The target was a MoaD family protein from a Desulfobacteraceae bacterium. Its site combined a largely hydrophobic patch on the strands with a neighbouring loop and helix rich in arginine and histidine.

Target sequence: MKIRVKGYLTVRKAMNGQASLEIEAEELTVTELLEMLCNRYGEDLRCMIFDPETQGQSQDIKILVNGRHFRHLPEGLDSRLKDGDEVSIFPLMAGG

Starting nanobody (VHH) sequence: EVQLVESGGGLVQPGGSLRLSCAASGFTFDDFGNAWFRQAPGKEREGVSGINGSGSSTYYADSVKGRFTISSDNAKNTVYLQMNSLRPEDTAVYYCARRLDTNIDDLDDEDALYWGKGTLVTVSS

The predicted pose of the binder on its target:
């Protein structure tokens, strides 16, 4: 299956300026996708997406799947992605 | 950084009209839609209207259909809400919100990415 990922603002900068990225995988949850991105782009991205103290998703970003907050998914961040899904990552209140 | 600034609120008599504006900075309209929400005193915030980035798709809450019109001017990064035939129950603080450019068949504030400070609309005799 193919998943499109879009990072915005400071997240895009942490993804080496790539506006869009396509990920091919057989089976992938939202969390597993986020970990793949962090492994690919390094610690700058990891610190934006995950809180280093709790290891949970950071409150400083918003993650949307097909334009909807991930809470609308049946298992939230543990939900499986489907072919053609788009995951968007936004920094919240970056700079104030 | 993203800023949304609403303007155009004020006091108006029932049956009157107002035009709200929402000026956006930090983003273009390419990948983003816009929505208006409102919150009356003592009530929960509710979705009013939405528009996609190109302006080709619009949404209206049932309570405002036929009276309110949303539009956009991408050259000015501005979204408008024309409010006609205003009623006392339209009294609220109106908020502009930015959301991703998707199907607009409902307005859930959890899908909003950025919010303006709001502009007060009072409809009273």

Numbering runs sequentially along each chain, without an antibody scheme. All structures, gains, losses and ties were computed rather than measured.

In the starting design, the first baseline, CDR3 made most of the contacts. Binder L100 and L113 lay against target strand residues L64 and F90, while binder D106 and D111 formed salt bridges with target loop residue R68. From CDR1, F27 met target L9 and F32 met target F90.

## Mutant 1: A112->S

The A112->S mutant brought no predicted gain or loss, and the baseline stood. This CDR3 position hydrogen-bonded to target K62 through its backbone, which serine could offer just as alanine had.

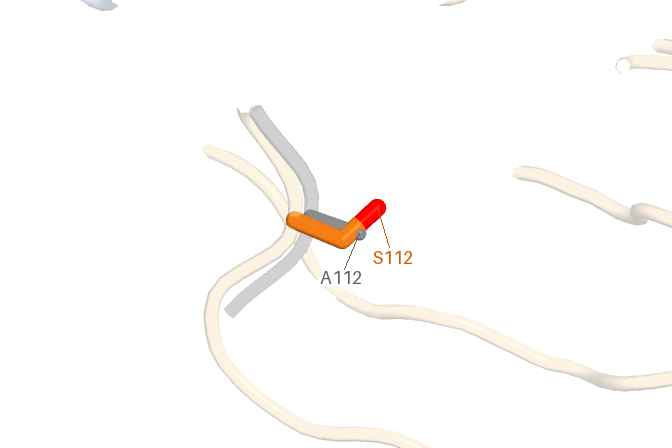
A112->S, with the old side chain in gray and the new in orange; target residues, blue in close-ups, are too distant to appear here. Each close-up shows one of several predicted models, with close polar atoms joined by dashes; the text follows the consensus of the predictions, so the two can differ.

## Mutant 2: F27->I and E110->I

Once F27->I and E110->I were made, the predicted interaction strengthened, and this mutant became the baseline. In CDR1, I27 only grazed target L9 and F90. In CDR3, I110 kept the glutamate's backbone bond to target K62 and extended its packing from target R71 to H69 and H72. Binder D111 also gained a hydrogen bond to target H72. A nonpolar side chain may have suited the histidine rings, although this pair alone could not apportion the credit.

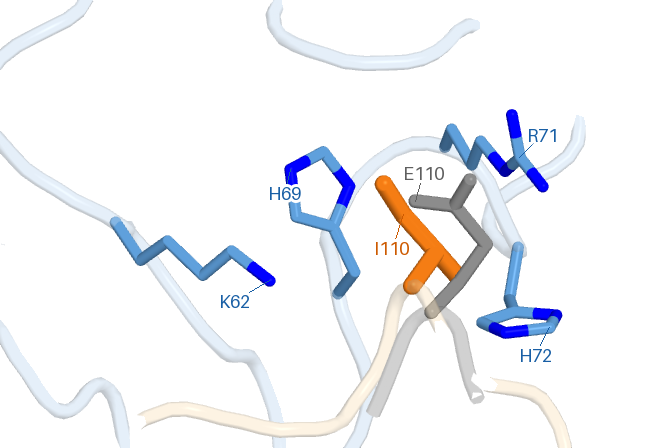
E110->I beside target K62, H69, R71 and H72.

## Mutant 3: I110->T and Y114->D

Computationally, the binder carrying I110->T and Y114->D bound far less favorably than the baseline. No reliable pose emerged. In CDR3, Y114 had rested on target F90 and hydrogen-bonded to the backbone of target P91. Both edits removed nonpolar surface, so either could have been responsible.

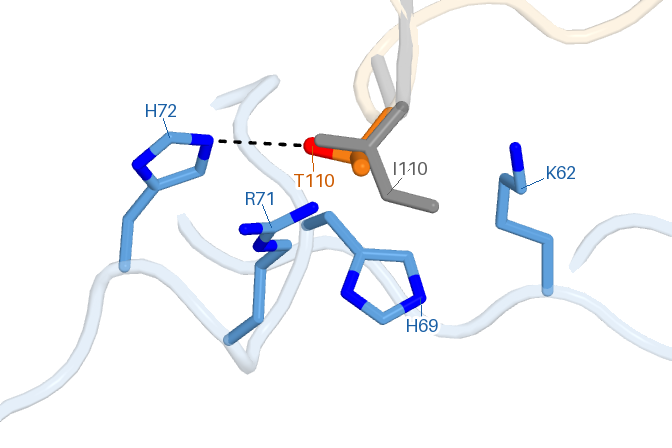
I110->T with target K62, H69, R71 and H72.

## Mutant 4: D106->E

The D106->E mutant was predicted to bind about as well as the baseline and was not kept. The longer CDR3 side chain retained the salt bridge to target R68 and also lay against it, while binder D31 gained a hydrogen bond to target Y8. Either acid apparently served at this position.

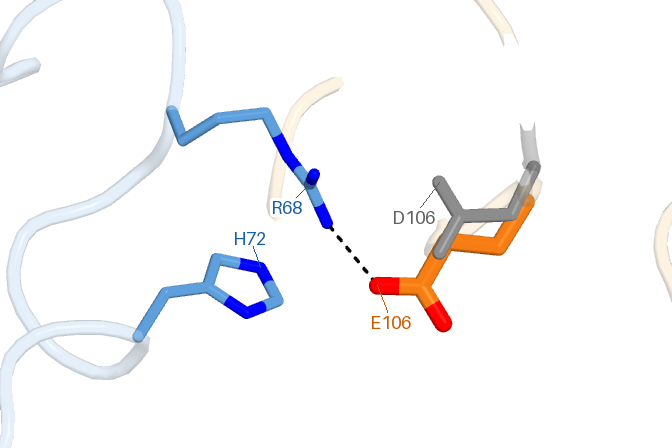
D106->E near target R68 and H72.

## Mutant 5: F32->W

With F32->W in place, the modelled interaction was stronger, and the edit joined the baseline. Both rings at this CDR1 position contacted target F90, although binder Y114 lost its packing there. The broader tryptophan may have covered the aromatic patch more effectively.

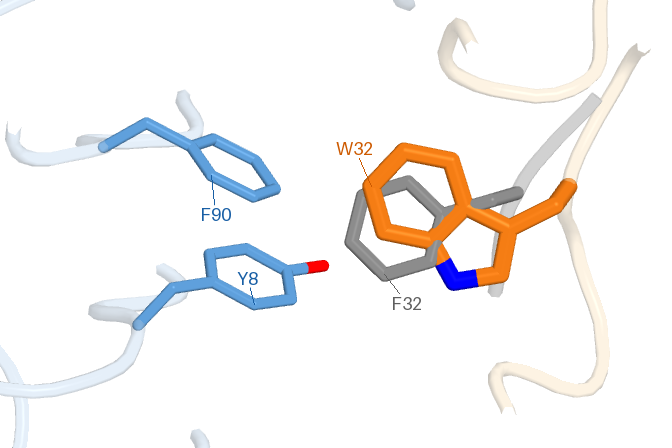
F32->W beside target Y8 and F90.

## Mutant 6: I110->L and Y114->F

The binder carrying I110->L and Y114->F was computed to bind comparably to the baseline, which stayed unchanged. Leucine reproduced isoleucine's contacts with target K62, H69 and R71. Binder F114 settled against target F90, which the tyrosine had only brushed, but binder D111 lost its bond to target H72. These shifts may have offset each other.

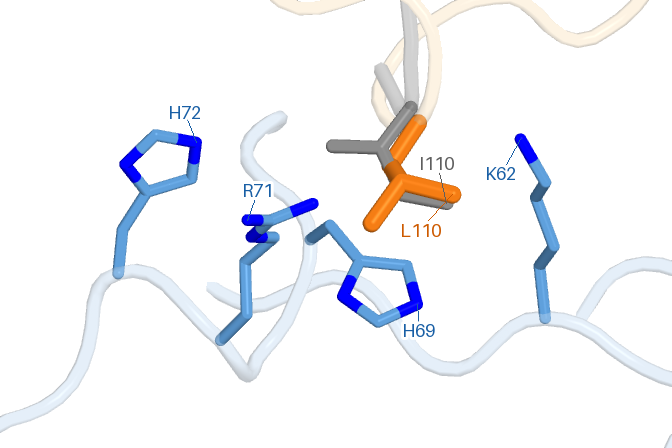
I110->L among target K62, H69, R71 and H72.

## Mutant 7: R99->Q

The R99->Q mutant was dropped because its predicted binding was weaker. In CDR3, R99 had sat close to the similarly charged target R68, whereas glutamine made no lasting target contact. Removing a repulsion would ordinarily help, so the contacts did not explain the result.

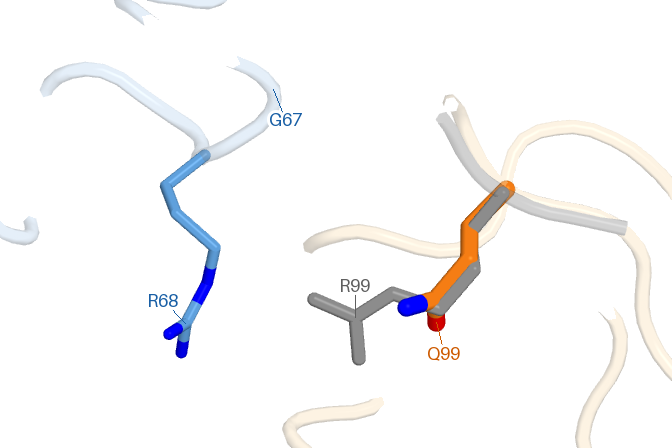
R99->Q near target G67 and R68.

## Mutant 8: A112->F and Y114->I

Once A112->F and Y114->I were introduced, predicted binding improved, and both were carried forward. Binder F112 kept just the backbone bond to target K62, while I114 packed against target F90, which tyrosine had scarcely reached. Binder L100 shifted from target F90 to Y8, and binder T102 left target G67. The hydrophobic patch may have been better fitted, but neither edit was tested alone.

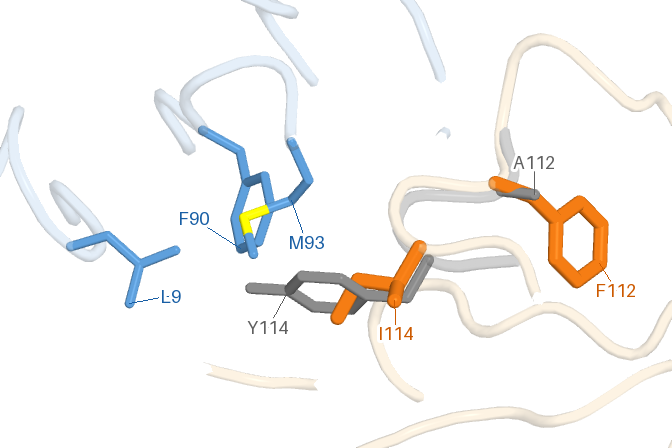
Y114->I and A112->F with target L9, F90 and M93.

## Mutant 9: I110->L and L113->Q

In the computation, the binder with I110->L and L113->Q fared far worse than the baseline. It had no dependable pose. Leucine at 110 had been tolerated in mutant 6, so suspicion fell on the polar glutamine, which replaced a leucine nestled against target K62, L64 and F90.

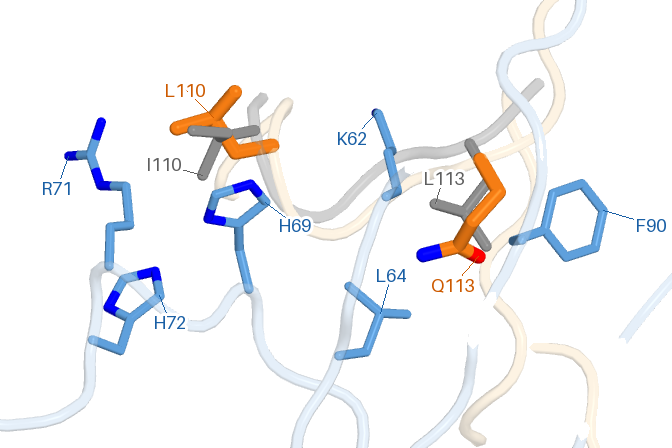
I110->L and L113->Q with target K62, L64, H69, R71, H72 and F90.

## Mutant 10: W32->F and I114->Y

The mutant combining W32->F and I114->Y was predicted to bind worse and was discarded. Both restored residues contacted target F90, the tyrosine also reached target M93, and binder L100 moved back from target Y8 to F90. The loss agreed with the earlier preference for tryptophan at 32, leaving the share of position 114 uncertain.

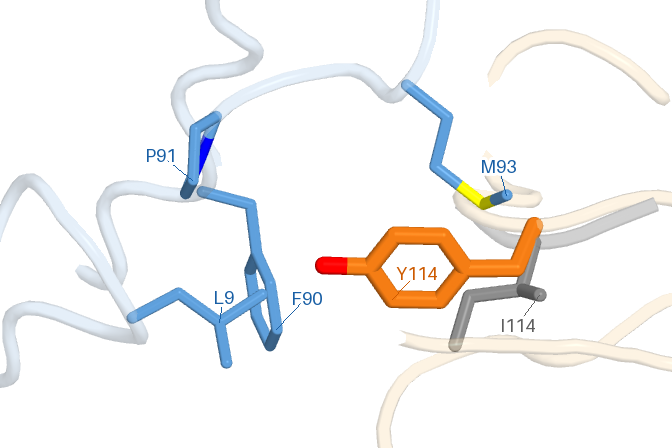
I114->Y beside target L9, F90, P91 and M93.

## Mutant 11: W32->A and L113->I

After W32->A and L113->I, the modelled interaction was severely undermined. Alanine made no consistent target contact, and I113 kept target F90 but lost K62 and L64. Binder F29 and L100 gained contact with target F90 as binder I114 lost it. Both the missing ring and the altered branching at 113 plausibly contributed.

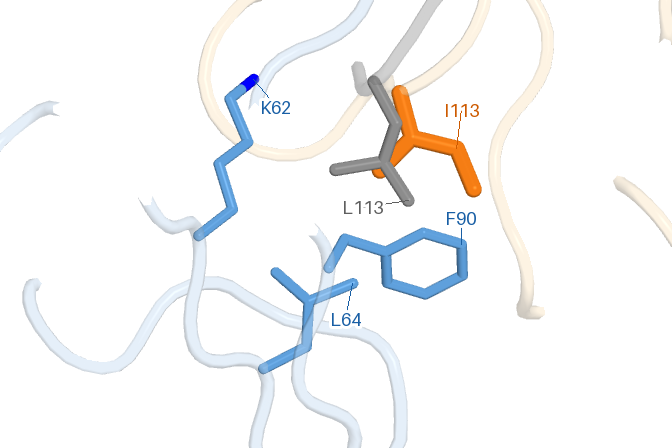
L113->I with target K62, L64 and F90.

## Mutant 12: R99->E and D101->R

Computationally, the binder carrying R99->E and D101->R roughly matched the baseline and did not replace it. Binder R99 had hydrogen-bonded to the backbone of target G67, which glutamate only skimmed. Unlike the aspartate, R101 in CDR3 lay against target G67 and R68, bringing like charges together. Binder W32 gained contact with target Y8, and binder L100 lost target L64, so gains and losses may have balanced.

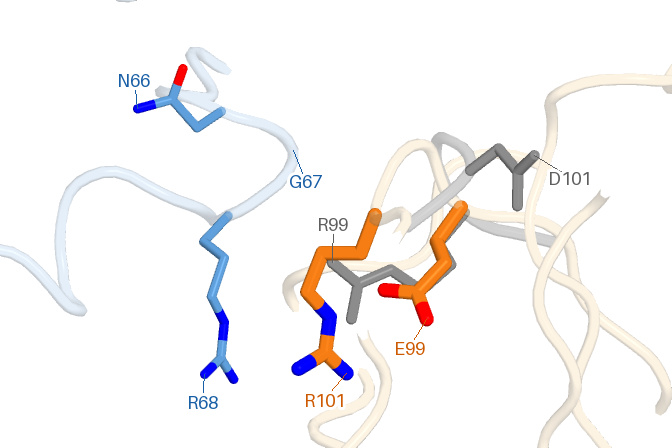
D101->R and R99->E near target N66, G67 and R68.

## Mutant 13: D101->R

The D101->R mutant was rejected, with weaker predicted binding. The arginine again met target G67 and R68, while binder L100 lost its packing with target L64, and binder D111 with target R68. Comparison with mutant 12 suggested that R99->E had compensated there, perhaps by limiting positive charge beside this basic target loop.

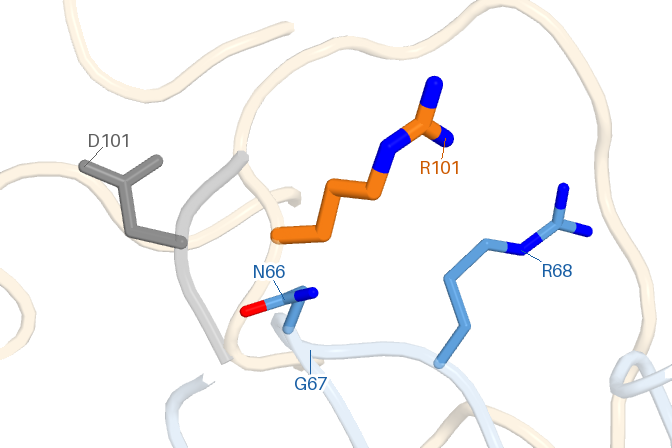
D101->R beside target N66, G67 and R68.

## Mutant 14: D106->Y

Once D106->Y was made, the predicted interaction weakened. Tyrosine hydrogen-bonded to target R68 and leaned on R68 and H72, but the salt bridge was gone. Since glutamate had been tolerated, negative charge appeared to matter more here than added surface.

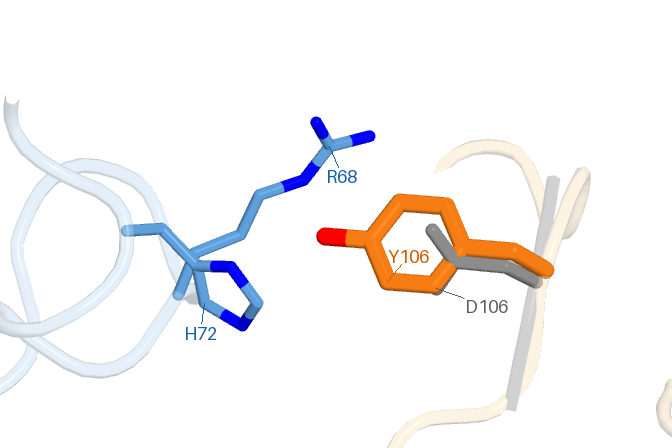
D106->Y with target R68 and H72.

## Mutant 15: T102->S and I110->S

The binder bearing T102->S and I110->S was computed to bind less well than the baseline. Neither residue at CDR3 position 102 engaged the target consistently. Binder S110 kept the backbone bond to target K62 and contact with H69 but no longer packed against R71, making it the likelier cause.

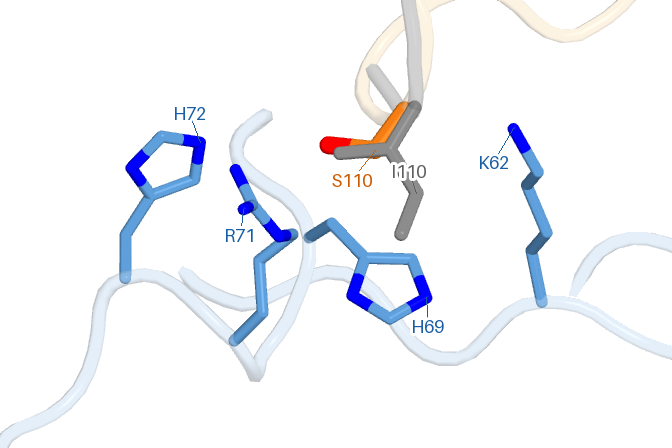
I110->S beside target K62, H69, R71 and H72.

## Mutant 16: G53->P

The G53->P mutant showed neither a predicted gain nor a loss and was set aside. This CDR2 position had no persistent target contact with either residue. A new salt bridge between binder D101 and target R68 brought no evident benefit.

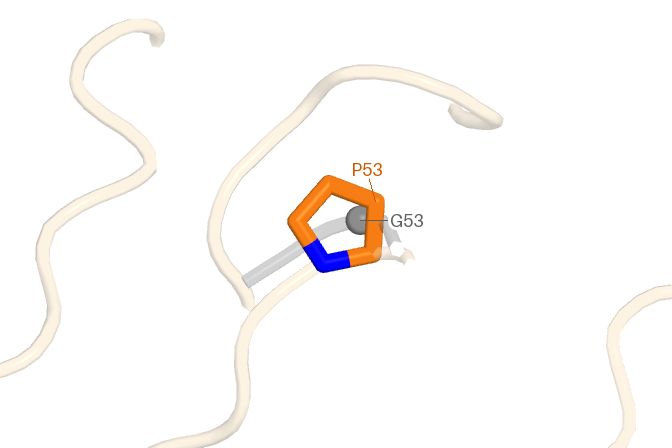
G53->P, with no target residue near enough to be drawn.

## Mutant 17: D108->S and F112->G

With D108->S and F112->G, the predicted interaction was greatly weakened. The binder could not be placed with confidence. In CDR3, D108 had formed a salt bridge with target R71 and a hydrogen bond with H72, while glycine may have loosened the backbone that bonded to target K62. The two effects could not be separated.

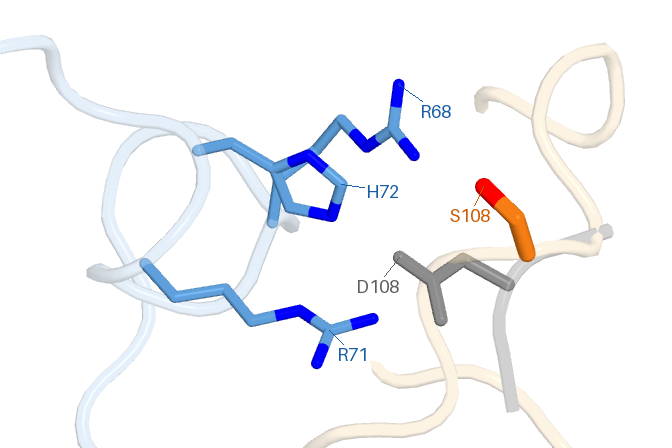
D108->S, laid onto the earlier design's pose, with target R68, R71 and H72.

## Mutant 18: R99->Q and F112->A

Computationally, the binder carrying R99->Q and F112->A bound much less favorably than the baseline. No trustworthy pose showed what became of the bonds to target G67 and K62. R99->Q had already been unfavorable alone, and the larger loss here hinted that the ring at 112 also mattered, although the baselines differed.

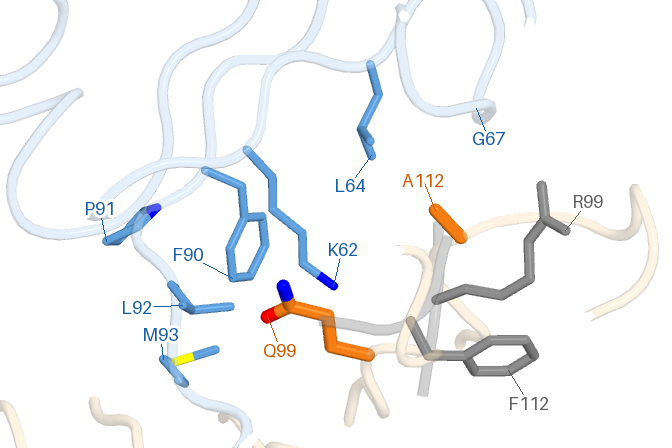
R99->Q and F112->A with target residues including K62, L64, G67 and F90.

## Mutant 19: I110->E

The I110->E mutant was predicted to bind worse and was dropped. Glutamate retained the backbone bond to target K62 and the packing with H69 and R71, and even added a salt bridge to K62. Binder D111, however, lost its hydrogen bond to target H72. That loss, or the cost of partly burying a charge, may have outweighed the new bridge.

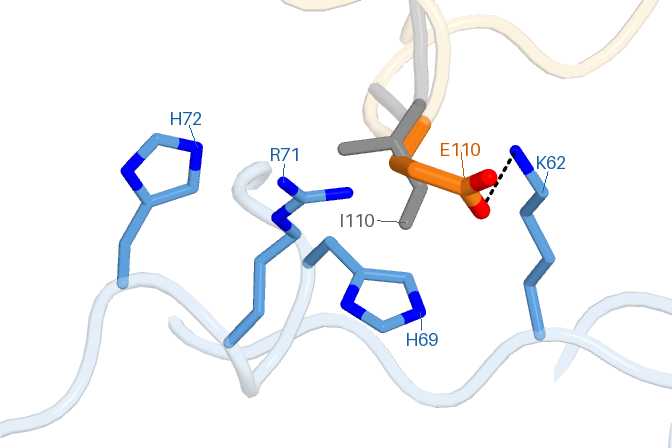
I110->E among target K62, H69, R71 and H72.

## Best design and target preferences

Mutant 8 was the best design overall, carrying F27->I, F32->W, E110->I, A112->F and Y114->I. It was predicted to bind far better than the starting nanobody, with a confidently modelled interface.

Final sequence: EVQLVESGGGLVQPGGSLRLSCAASGITFDDWGNAWFRQAPGKEREGVSGINGSGSSTYYADSVKGRFTISSDNAKNTVYLQMNSLRPEDTAVYYCARRLDTNIDDLDDIDFLIWGKGTLVTVSS

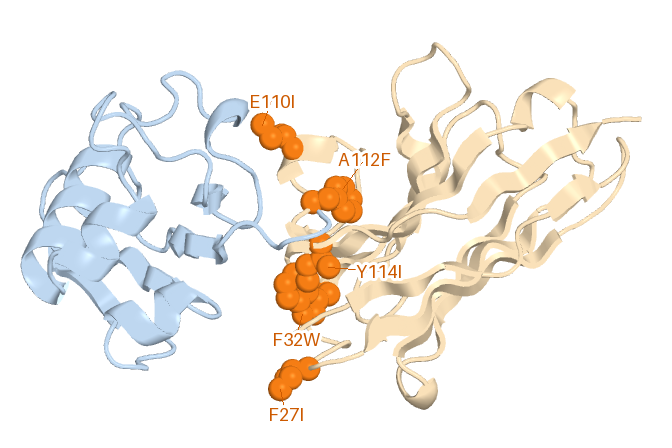
The whole final complex, with the target in pale blue, the binder in pale orange and side chains that differ from the start as orange spheres.

The predictions favored hydrophobic cover over target Y8, L64 and F90, supplied by a large aromatic at binder position 32, leucines at 100 and 113, and isoleucine at 114. Along target R68, H69, R71 and H72, they favored an acid at binder 106 and an aliphatic residue at 110. Binder D108 and D111 added salt bridges there, though neither was edited alone. The backbone at binder 110 and 112 held target K62, with phenylalanine at 112 favored only as part of a pair. Binder R99 bonded to target G67, and framework W115 rested against target G96.

The predictions disfavored glutamine at binder 99, an uncompensated arginine at 101, tyrosine at 106 and glutamate at 110. The largest predicted losses came from paired edits that shrank, reshaped or made more polar the side chains at the interface.